The surface that the nanobody covers on its target, a bacterial KTSC domain-containing protein, joins a helical stretch to a patch of strands and loops, and mixes hydrophobic side chains with polar and charged ones. All structures and binding changes described here are computed, and none has been checked by experiment.

The target sequence is: MRFEDVYFSKEDRYSIGLETDSGRYYISIPVSNGLVDYEEYYAIDTEQYKLFLGNKSAAIPFVEACRRHEHDDLLIQKPGTNRGTPV

The starting nanobody is: EVQLLESGGGEVQPGGSLRLSCAASGFTFSSADMSWYRQAPGKQREWVSVIFPDGLTFYAESVKGRFTISRDNAKNTLYLQMSSLRAEDTAVYYCAKLPDGSSPNPRVYWGQGTLVTVKP

Co-folded model of the target and the binder:
Amino acid sequence: MRFEDVYFSKEDRYSIGLETDSGRYYISIPVSNGLVDYEEYYAIDTEQYKLFLGNKSAAIPFVEACRRHEHDDLLIQKPGTNRGTPV
Amino acid sequence: EVQLLESGGGEVQPGGSLRLSCAASGFTFSSADMSWYRQAPGKQREWVSVIFPDGLTFYAESVKGRFTISRDNAKNTLYLQMSSLRAEDTAVYYCAKLPDGSSPNPRVYWGQGTLVTVKP
């Protein structure tokens, strides 16, 4: 897997990008489990990718839903036994 | 079979300009999302720009205002016009065909790359 960001929001702490081995667009959020910080990657479709690249505020409801674990079915990588919390 | 062939790389002075081309075949070019990436020596590959079939474009912050992506669907060719080149722009530049959402096995297709060297 190769997650390659195309946009990073410092203020809202999310990234948009493309996983270039499988060809899946994503939004990612930083998480921490107290030992390591890492990213959780959520699959998005092409229309979401275009929308979010063109309008930063349009991504916020989706990002917040990810933080509430409301899009776990979209996770590109399944969470492990020591899943972090959004930071 | 998808084929992408970059050209137009070379050596240029700081502040100079180059135009990269990518000849595409093996797919419906006019409906594809097309992108440029680059890889500097010893660095990870990074995104540069994307152009969609409707002409919508986006750029990495580091190249905004200096680079222009464009496409010519009649010639199946993607372009990158680079201006105000800096030493940090030295890299191998790759043409990429991005996946479409209807493919059962989506993937990114890559060209072989063309080298751009910005010399002092």
């Amino acid at each position: 897997m190769r997650f390659e960001d195309v946009y990073f929001s410092k203020e809202d702490r999310y990234s948009i990008g493309l996983e270039t081995d499988s060809g899946r667009y994503y939004i990612s959020i930083p998480v921490s489990n107290g030992l390591v910080d890492y990213e959780e990657y959520y699959a998005i479709d092409t229309e979401q990718y275009k929308l979010f690249l063109g309008n930063k505020s349009a991504a916020i409801p989706f990002v917040e839903a990810c933080r509430r674990h409301e899009h776990d079915d979209l996770l590109i990588q399944k969470p492990g036994t020591n899943r972090g919390t959004p930071v | 079979e998808v084929q992408l062939l970059e050209s137009g790389g070379g050596e240029v002075q700081p502040g100079g300009s180059l135009r990269l081309s990518c000849a595409a075949s093996g797919f419906t070019f006019s409906s594809a999302d097309m992108s440029w990436y680059r890889q500097a020596p010893g660095k990870q590959r990074e995104w540069v720009s994307v152009i969609f079939p409707d002409g919508l474009t986006f750029y990495a912050e580091s190249v905004k205002g200096r680079f222009t992506i464009s496409r010519d669907n009649a010639k199946n060719t993607l372009y990158l016009q680079m201006s105000s080149l800096r030493a940090e722009d030295t890299a191998v530049y790759y043409c990429a065909k991005l996946p479409d959402g209807s493919s059962p096995n989506p993937r990114v297709y890559w060209g072989q790359g063309t080298l751009v060297t910005v010399k002092p």

Numbering runs sequentially along each chain, without an antibody scheme. At the start, the binder's CDR2 faces the helix: Phe52 lies against target Tyr49 and Lys50, Asp54 forms a salt bridge with that lysine, and Phe58 covers target Leu53 and Gly54. In CDR3, Pro99 meets target Leu18 and Gly23, and Val108 meets target Leu18 and Thr20. From the framework, Trp47 rests on target Val6 and Trp110 on target Thr20, while Arg45 pairs with target Glu4 near the like-charged target Arg2. Each trial makes one or more swaps in the current lead, the best binder so far, and is compared with it.

Trial 1 combines p.Asp33Tyr, p.Phe58Met and p.Val108Ile, and computed binding goes down. The nanobody sits differently on the target. In CDR1, Tyr33 reaches target Leu53, whereas the aspartate grazed target Tyr25 and Thr46. Met58 leaves the helix for target Tyr7, and Ile108 lies on target Val6 instead of Leu18 and Thr20. With the whole interface rearranged, no single swap can be blamed.

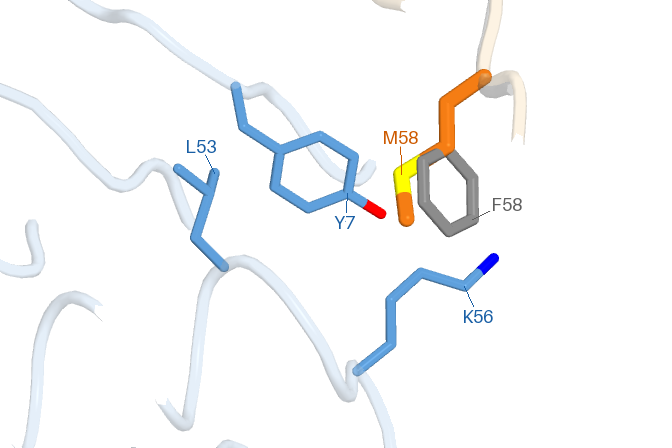
The p.Phe58Met swap with target Tyr7, Leu53 and Lys56; in close-ups the old side chain is gray, the new one orange and the target's residues blue. Each close-up shows one of several predicted models, with close polar atoms joined by dashes; the text goes by what most predictions agree on, which may be fewer bonds.

Trial 2 introduces p.Gly101Glu in CDR3, which is predicted to strengthen binding. The glycine only brushed target Thr46. Glutamate lies against target Asp45 and Thr46 and forms hydrogen bonds to both the backbone and the side chain of the threonine. These bonds probably outweigh the cost of bringing a carboxylate near an aspartate. The variant becomes the current lead.

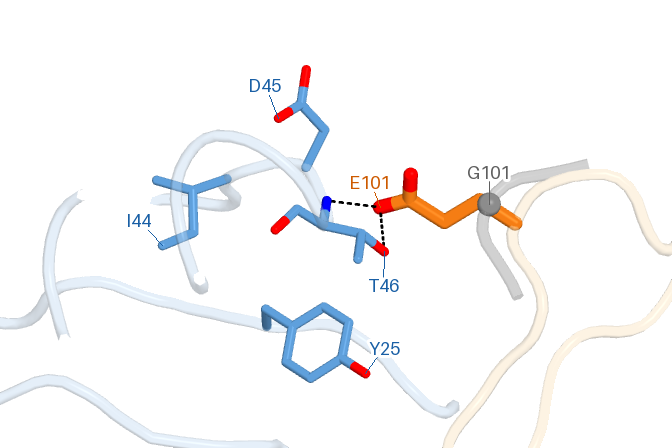
The p.Gly101Glu swap beside target Tyr25, Ile44, Asp45 and Thr46.

In trial 3, with p.Pro99Tyr, p.Arg107Thr and p.Val108Asn, predicted affinity is much lower. Binder Pro99 and Val108 had shared target Leu18, while Arg107 only skimmed target Gly23. The variant cannot be placed reliably, so its contacts are unknown. A bulky ring at 99 and a polar amide at 108 may both suit this largely nonpolar patch poorly.

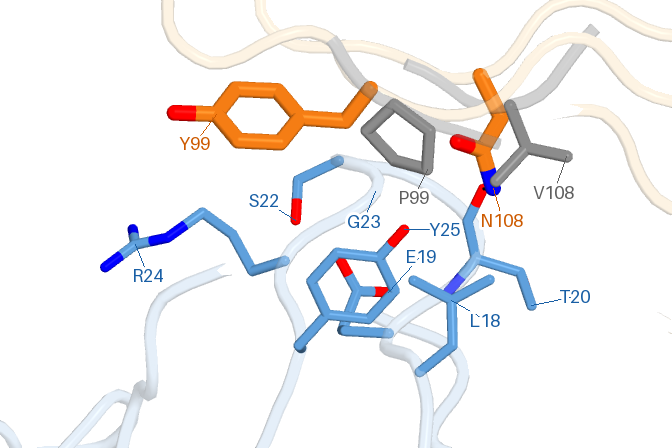
The p.Val108Asn and p.Pro99Tyr swaps near target Leu18, Thr20, Gly23 and Tyr25.

Trial 4 pairs p.Phe52Tyr with p.Asp54Tyr in CDR2 and is computed to be strongly unfavorable. No dependable model of the complex emerges. Tyrosine at 54 cannot keep the salt bridge to target Lys50, and tyrosine at 52 adds a hydroxyl to a ring that lay against target Tyr49 and Lys50. Either change could contribute.

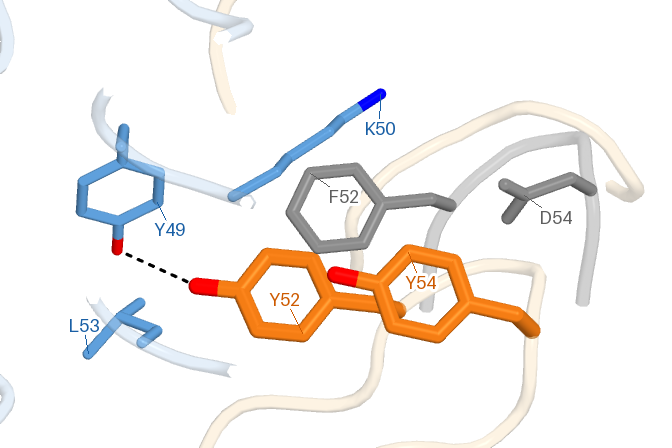
The p.Phe52Tyr and p.Asp54Tyr swaps with target Tyr49, Lys50 and Leu53.

Trial 5 makes p.Asp33Trp and p.Glu101His, and computed binding goes up. Where the aspartate hardly reached the target, Trp33 spreads across target Tyr25, Thr46, Tyr49 and Lys50. His101 gives up the glutamate's hydrogen bonds, bonds instead to the backbone of target Gly23, and leans on target Tyr25 and Thr46. Binder Pro99 gains packing and a backbone hydrogen bond with target Tyr25, while binder Phe52 loses target Tyr49. An indole bridging strand and helix is a plausible source of the gain, but the swaps are not tested separately. Both are carried forward.

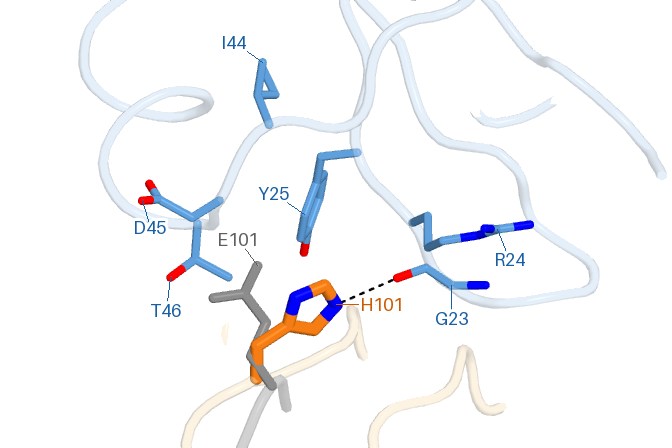
The p.Glu101His swap among target Gly23, Tyr25, Asp45 and Thr46.

The swaps of trial 6, p.Phe58Trp, p.Pro99Arg and p.Val108Thr, are predicted to weaken binding greatly. They alter the contact with target Leu53 and Gly54 and the contacts around target Leu18 all at once, and the variant's position is uncertain. Extra bulk, a new charge and a new hydroxyl at nonpolar contacts are all possible causes.

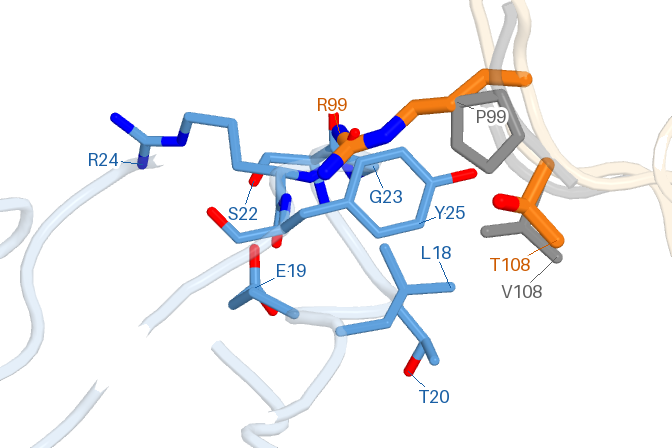
The p.Pro99Arg and p.Val108Thr swaps near target Leu18, Thr20, Gly23 and Tyr25.

Trial 7 tests p.Phe58Leu alone, and predicted affinity is lower. Leucine still touches target Leu53 but no longer covers target Gly54. Elsewhere, binder His101 trades its packing against target Thr46 for a backbone hydrogen bond. Glycine leaves a helix's backbone exposed, and a flat ring probably covers such a spot better than a shorter, branched side chain does.

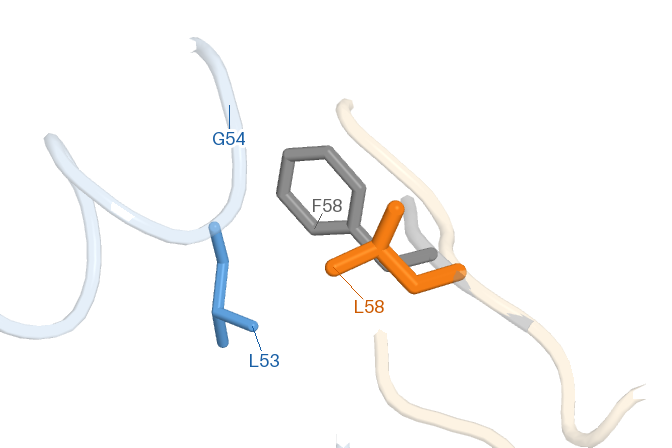
The p.Phe58Leu swap with target Leu53 and Gly54.

Trial 8, with p.Phe58Asn and p.His101Gln, is computed to be unfavorable. Glutamine reproduces the histidine's contacts with target Gly23, Tyr25 and Thr46. Asparagine replaces the ring's packing with a hydrogen bond to the backbone of target Leu53. The contacts therefore point to position 58, where a polar bond seems a poor exchange for hydrophobic cover, although the trial does not isolate it.

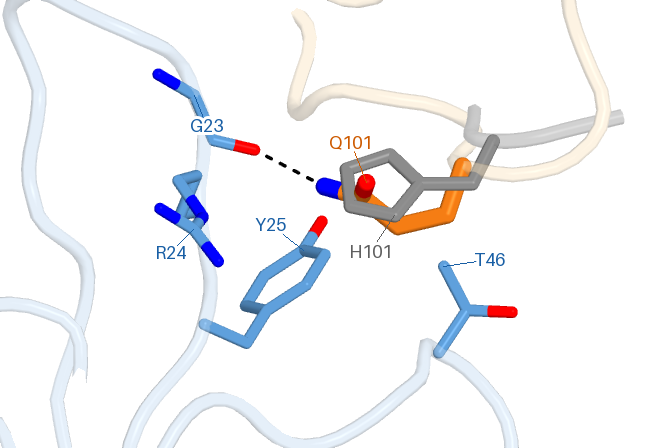
The p.His101Gln swap beside target Gly23, Arg24, Tyr25 and Thr46.

Trial 9 brings together p.Pro53Tyr, p.His101Glu and p.Ser103Val, and predicted affinity is higher. In CDR2, Tyr53 just reaches target Lys50, where proline had no lasting contact. Glu101 only grazes target Thr46 and Glu47, without the histidine's hydrogen bond, and CDR3 position 103 has no stable contact before or after. Elsewhere, framework Tyr37 gains target Thr20, binder Phe52 regains target Tyr49, and binder Pro99 loses target Leu18. The swapped residues' own contacts do not explain the gain, which may be indirect. All three swaps pass into the current lead.

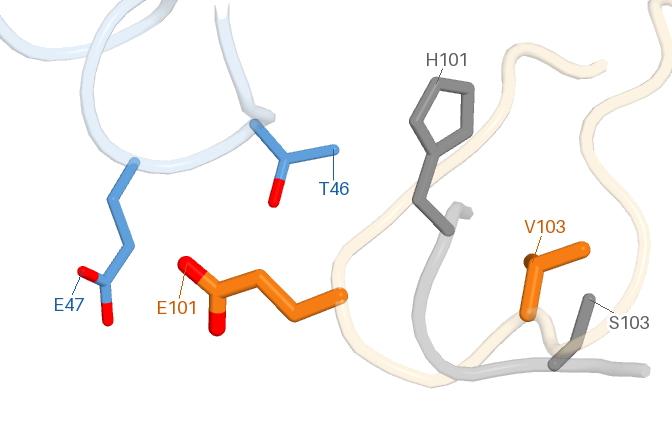
The p.His101Glu and p.Ser103Val swaps with target Thr46 and Glu47.

With p.Pro99Leu in trial 10, computed binding goes down sharply. Proline lay against target Gly23 and Tyr25 and made a backbone hydrogen bond with the tyrosine, whereas the leucine variant has no trustworthy placement. Since leucine is also hydrophobic, what matters is probably proline's compact ring or its restraint of the CDR3 backbone.

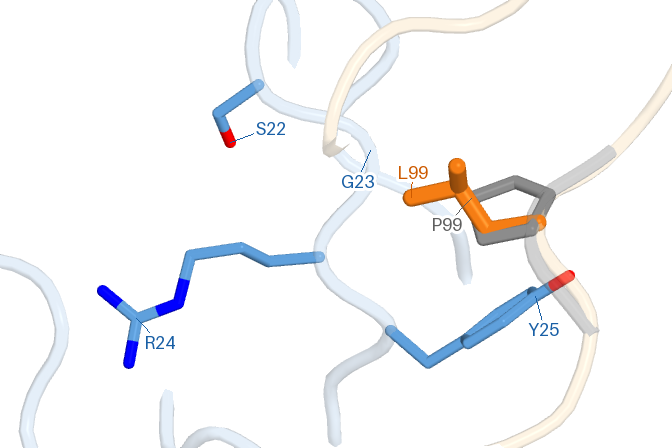
The p.Pro99Leu swap next to target Ser22, Gly23, Arg24 and Tyr25.

Trial 11 applies p.Trp33Thr, p.Phe52Leu and p.Val108Thr, a set computed to be highly unfavorable. It removes the aromatic rings that shared target Tyr49 and Lys50, and puts a hydroxyl where valine met target Leu18. The new contacts cannot be established, but lost hydrophobic surface is a reasonable explanation for the set as a whole.

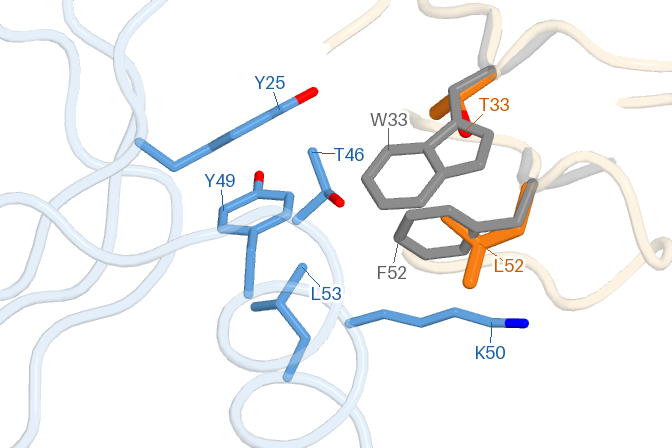
The p.Trp33Thr and p.Phe52Leu swaps with target Tyr25, Thr46, Tyr49, Lys50 and Leu53.

In trial 12, p.Phe52Trp and p.Val108Ala are predicted to weaken binding severely. The modelled complex is too uncertain to interpret. Tryptophan may be too large for phenylalanine's place against target Tyr49 and Lys50, or alanine too small to span target Leu18 and Thr20, and the trial cannot separate these effects.

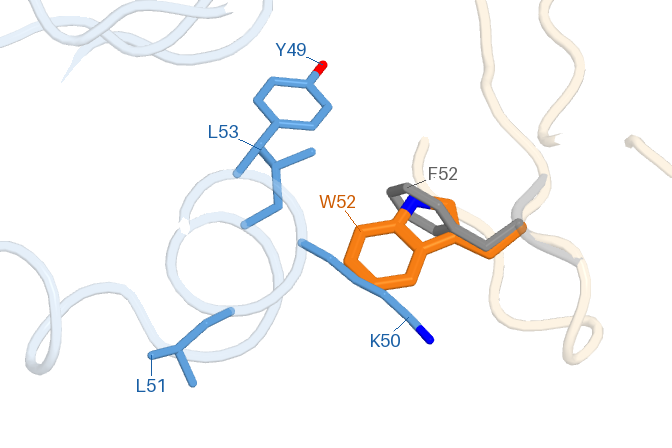
The p.Phe52Trp swap beside target Tyr49, Lys50, Leu51 and Leu53.

Trial 13 combines p.Phe58Asn and p.Pro106Phe, and predicted affinity is far lower. In CDR3, Phe106 extends the proline's contact with target Gly23 to target Leu18, Arg24 and Tyr25. Asn58 bonds to the backbone of target Leu53 and touches target Gly54. The nanobody shifts, so that its Tyr37 moves from target Thr20 to Val6, its Trp47 gains target Tyr7, and its Trp33 loses target Tyr25. The added contacts apparently fail to make up for the displacement and the missing ring at 58.

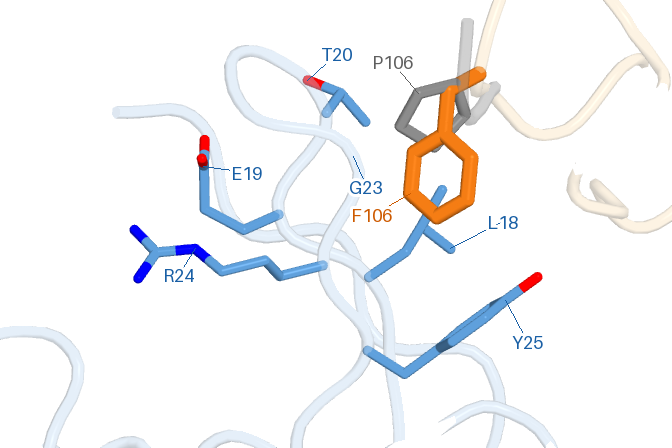
The p.Pro106Phe swap among target Leu18, Gly23, Arg24 and Tyr25.

Trial 14 makes p.Asp54Tyr by itself, and computed binding goes down steeply. The swap removes the carboxylate that paired with target Lys50, and no convincing bound arrangement is found. A large loss thus arises without the second swap of trial 4. The salt bridge is probably important, although tyrosine's bulk could also play a part.

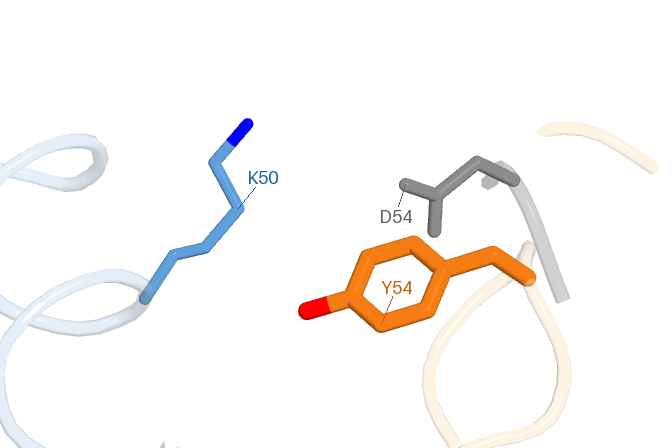
The p.Asp54Tyr swap with target Lys50.

Trial 15 alters CDR2 with p.Tyr53Asn, p.Leu56Trp and p.Phe58Asn, which together are computed to be unfavorable. Position 53 stays in marginal contact with target Lys50. Trp56, replacing a leucine that skimmed the same lysine, now covers target Leu53 and Gly54, while Asn58 scarcely reaches target Leu53. A ring supplied from a nearby position does not appear to replace Phe58 fully in this combination.

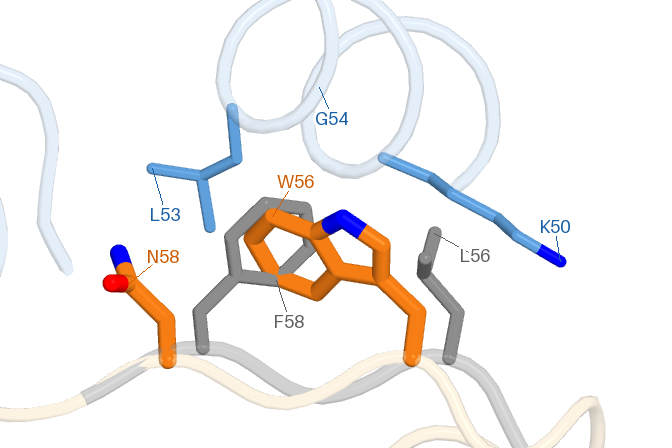
The p.Leu56Trp and p.Phe58Asn swaps near target Lys50, Leu53 and Gly54.

After p.Arg107Thr in trial 16, predicted affinity is essentially unchanged. Both side chains only brush target Ser22 and Gly23, so the charge at this CDR3 position seems to matter little. This suggests that the loss in trial 3 comes from its other swaps. The current lead keeps its arginine.

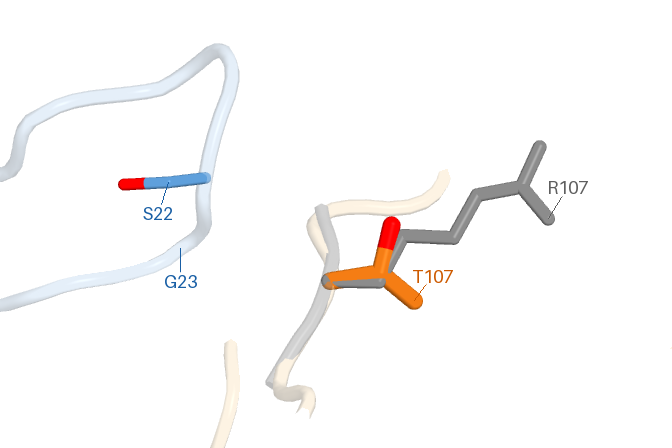
The p.Arg107Thr swap beside target Ser22 and Gly23.

Trial 17 couples p.Pro99Leu with p.Asp100Gln and is predicted to weaken binding markedly. Binder Asp100 had only a glancing contact with target Thr46, and the variant cannot be positioned with any certainty. As in trial 10, losing the proline against target Gly23 and Tyr25 could account for the result, and the neighboring glutamine offers no rescue.

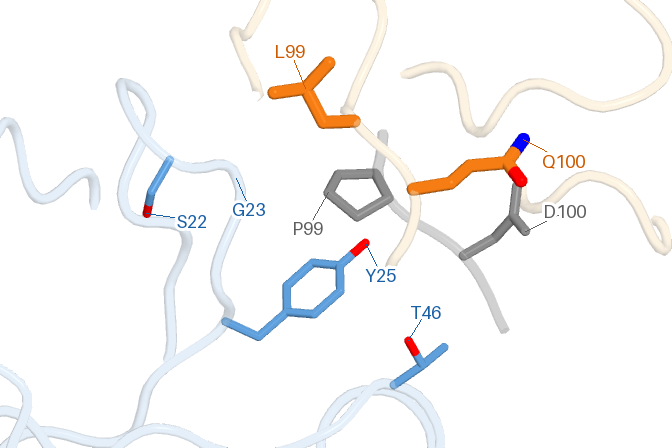
The p.Pro99Leu and p.Asp100Gln swaps with target Ser22, Gly23, Tyr25 and Thr46.

Trial 18 tests p.Phe58Met alone, and computed binding goes down. Like leucine in trial 7, methionine keeps target Leu53 and loses target Gly54. That a branched and an unbranched side chain behave alike supports the inference that this site favors the breadth of a phenyl ring.

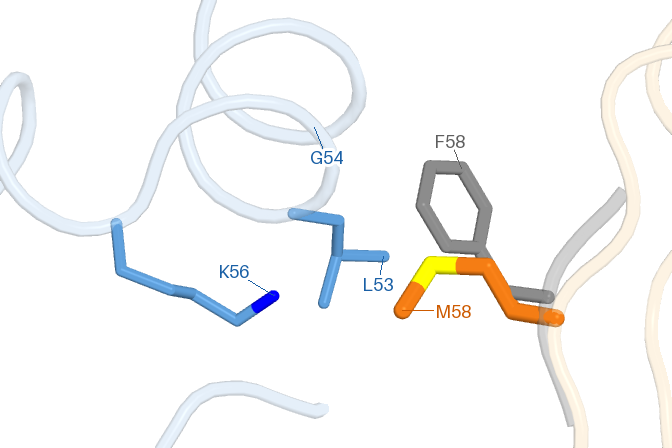
The p.Phe58Met swap with target Leu53, Gly54 and Lys56.

The best design overall is that of trial 9, whose predicted affinity is far higher than the start's and whose interface is modelled with confidence. It differs from the start by p.Asp33Trp, p.Pro53Tyr, p.Gly101Glu and p.Ser103Val.

Its sequence is: EVQLLESGGGEVQPGGSLRLSCAASGFTFSSAWMSWYRQAPGKQREWVSVIFYDGLTFYAESVKGRFTISRDNAKNTLYLQMSSLRAEDTAVYYCAKLPDESVPNPRVYWGQGTLVTVKP

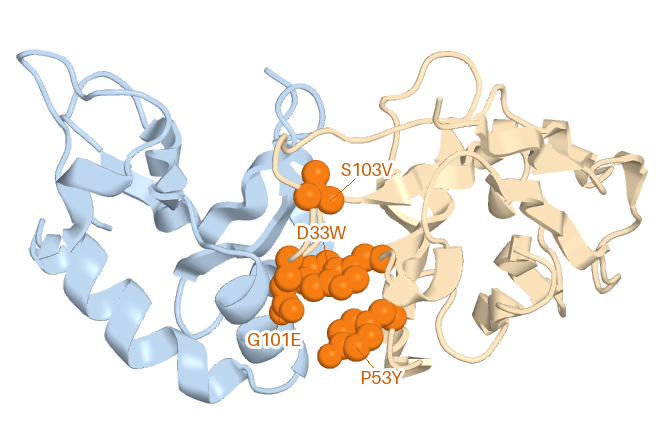
The whole final complex, with the target pale blue, the binder pale orange and the side chains that differ from the start as orange spheres.

Against this target's helix, the predictions favor aromatic side chains and a well-placed acid. Binder Trp33 spans target Tyr25, Thr46, Tyr49 and Lys50, binder Phe52 shares target Tyr49 and Lys50, binder Phe58 covers target Leu53 and Gly54, and binder Asp54 pairs with target Lys50. Single swaps support the choices at 54 and 58, whereas 33 and 52 are varied only in combinations.

Over the strands and loops, the predictions favor compact nonpolar residues: binder Pro99 against target Gly23 and Tyr25 and, less certainly, binder Val108 against target Leu18 and Thr20. Binder Pro106 adds contact with target Gly23, and framework Tyr37, Arg45, Trp47 and Trp110, which are never varied, meet target Glu4, Val6 and Thr20. The binder's rim allows more freedom, since glutamate is preferred to glycine at 101, histidine also appears there in an improved design, and 107 accepts threonine. The changes to avoid are aliphatic or polar replacements for the ring at 58, a bulky neutral residue in place of the acid at 54, larger side chains in place of the proline at 99, and combinations that gain local contact while moving the nanobody off these anchors.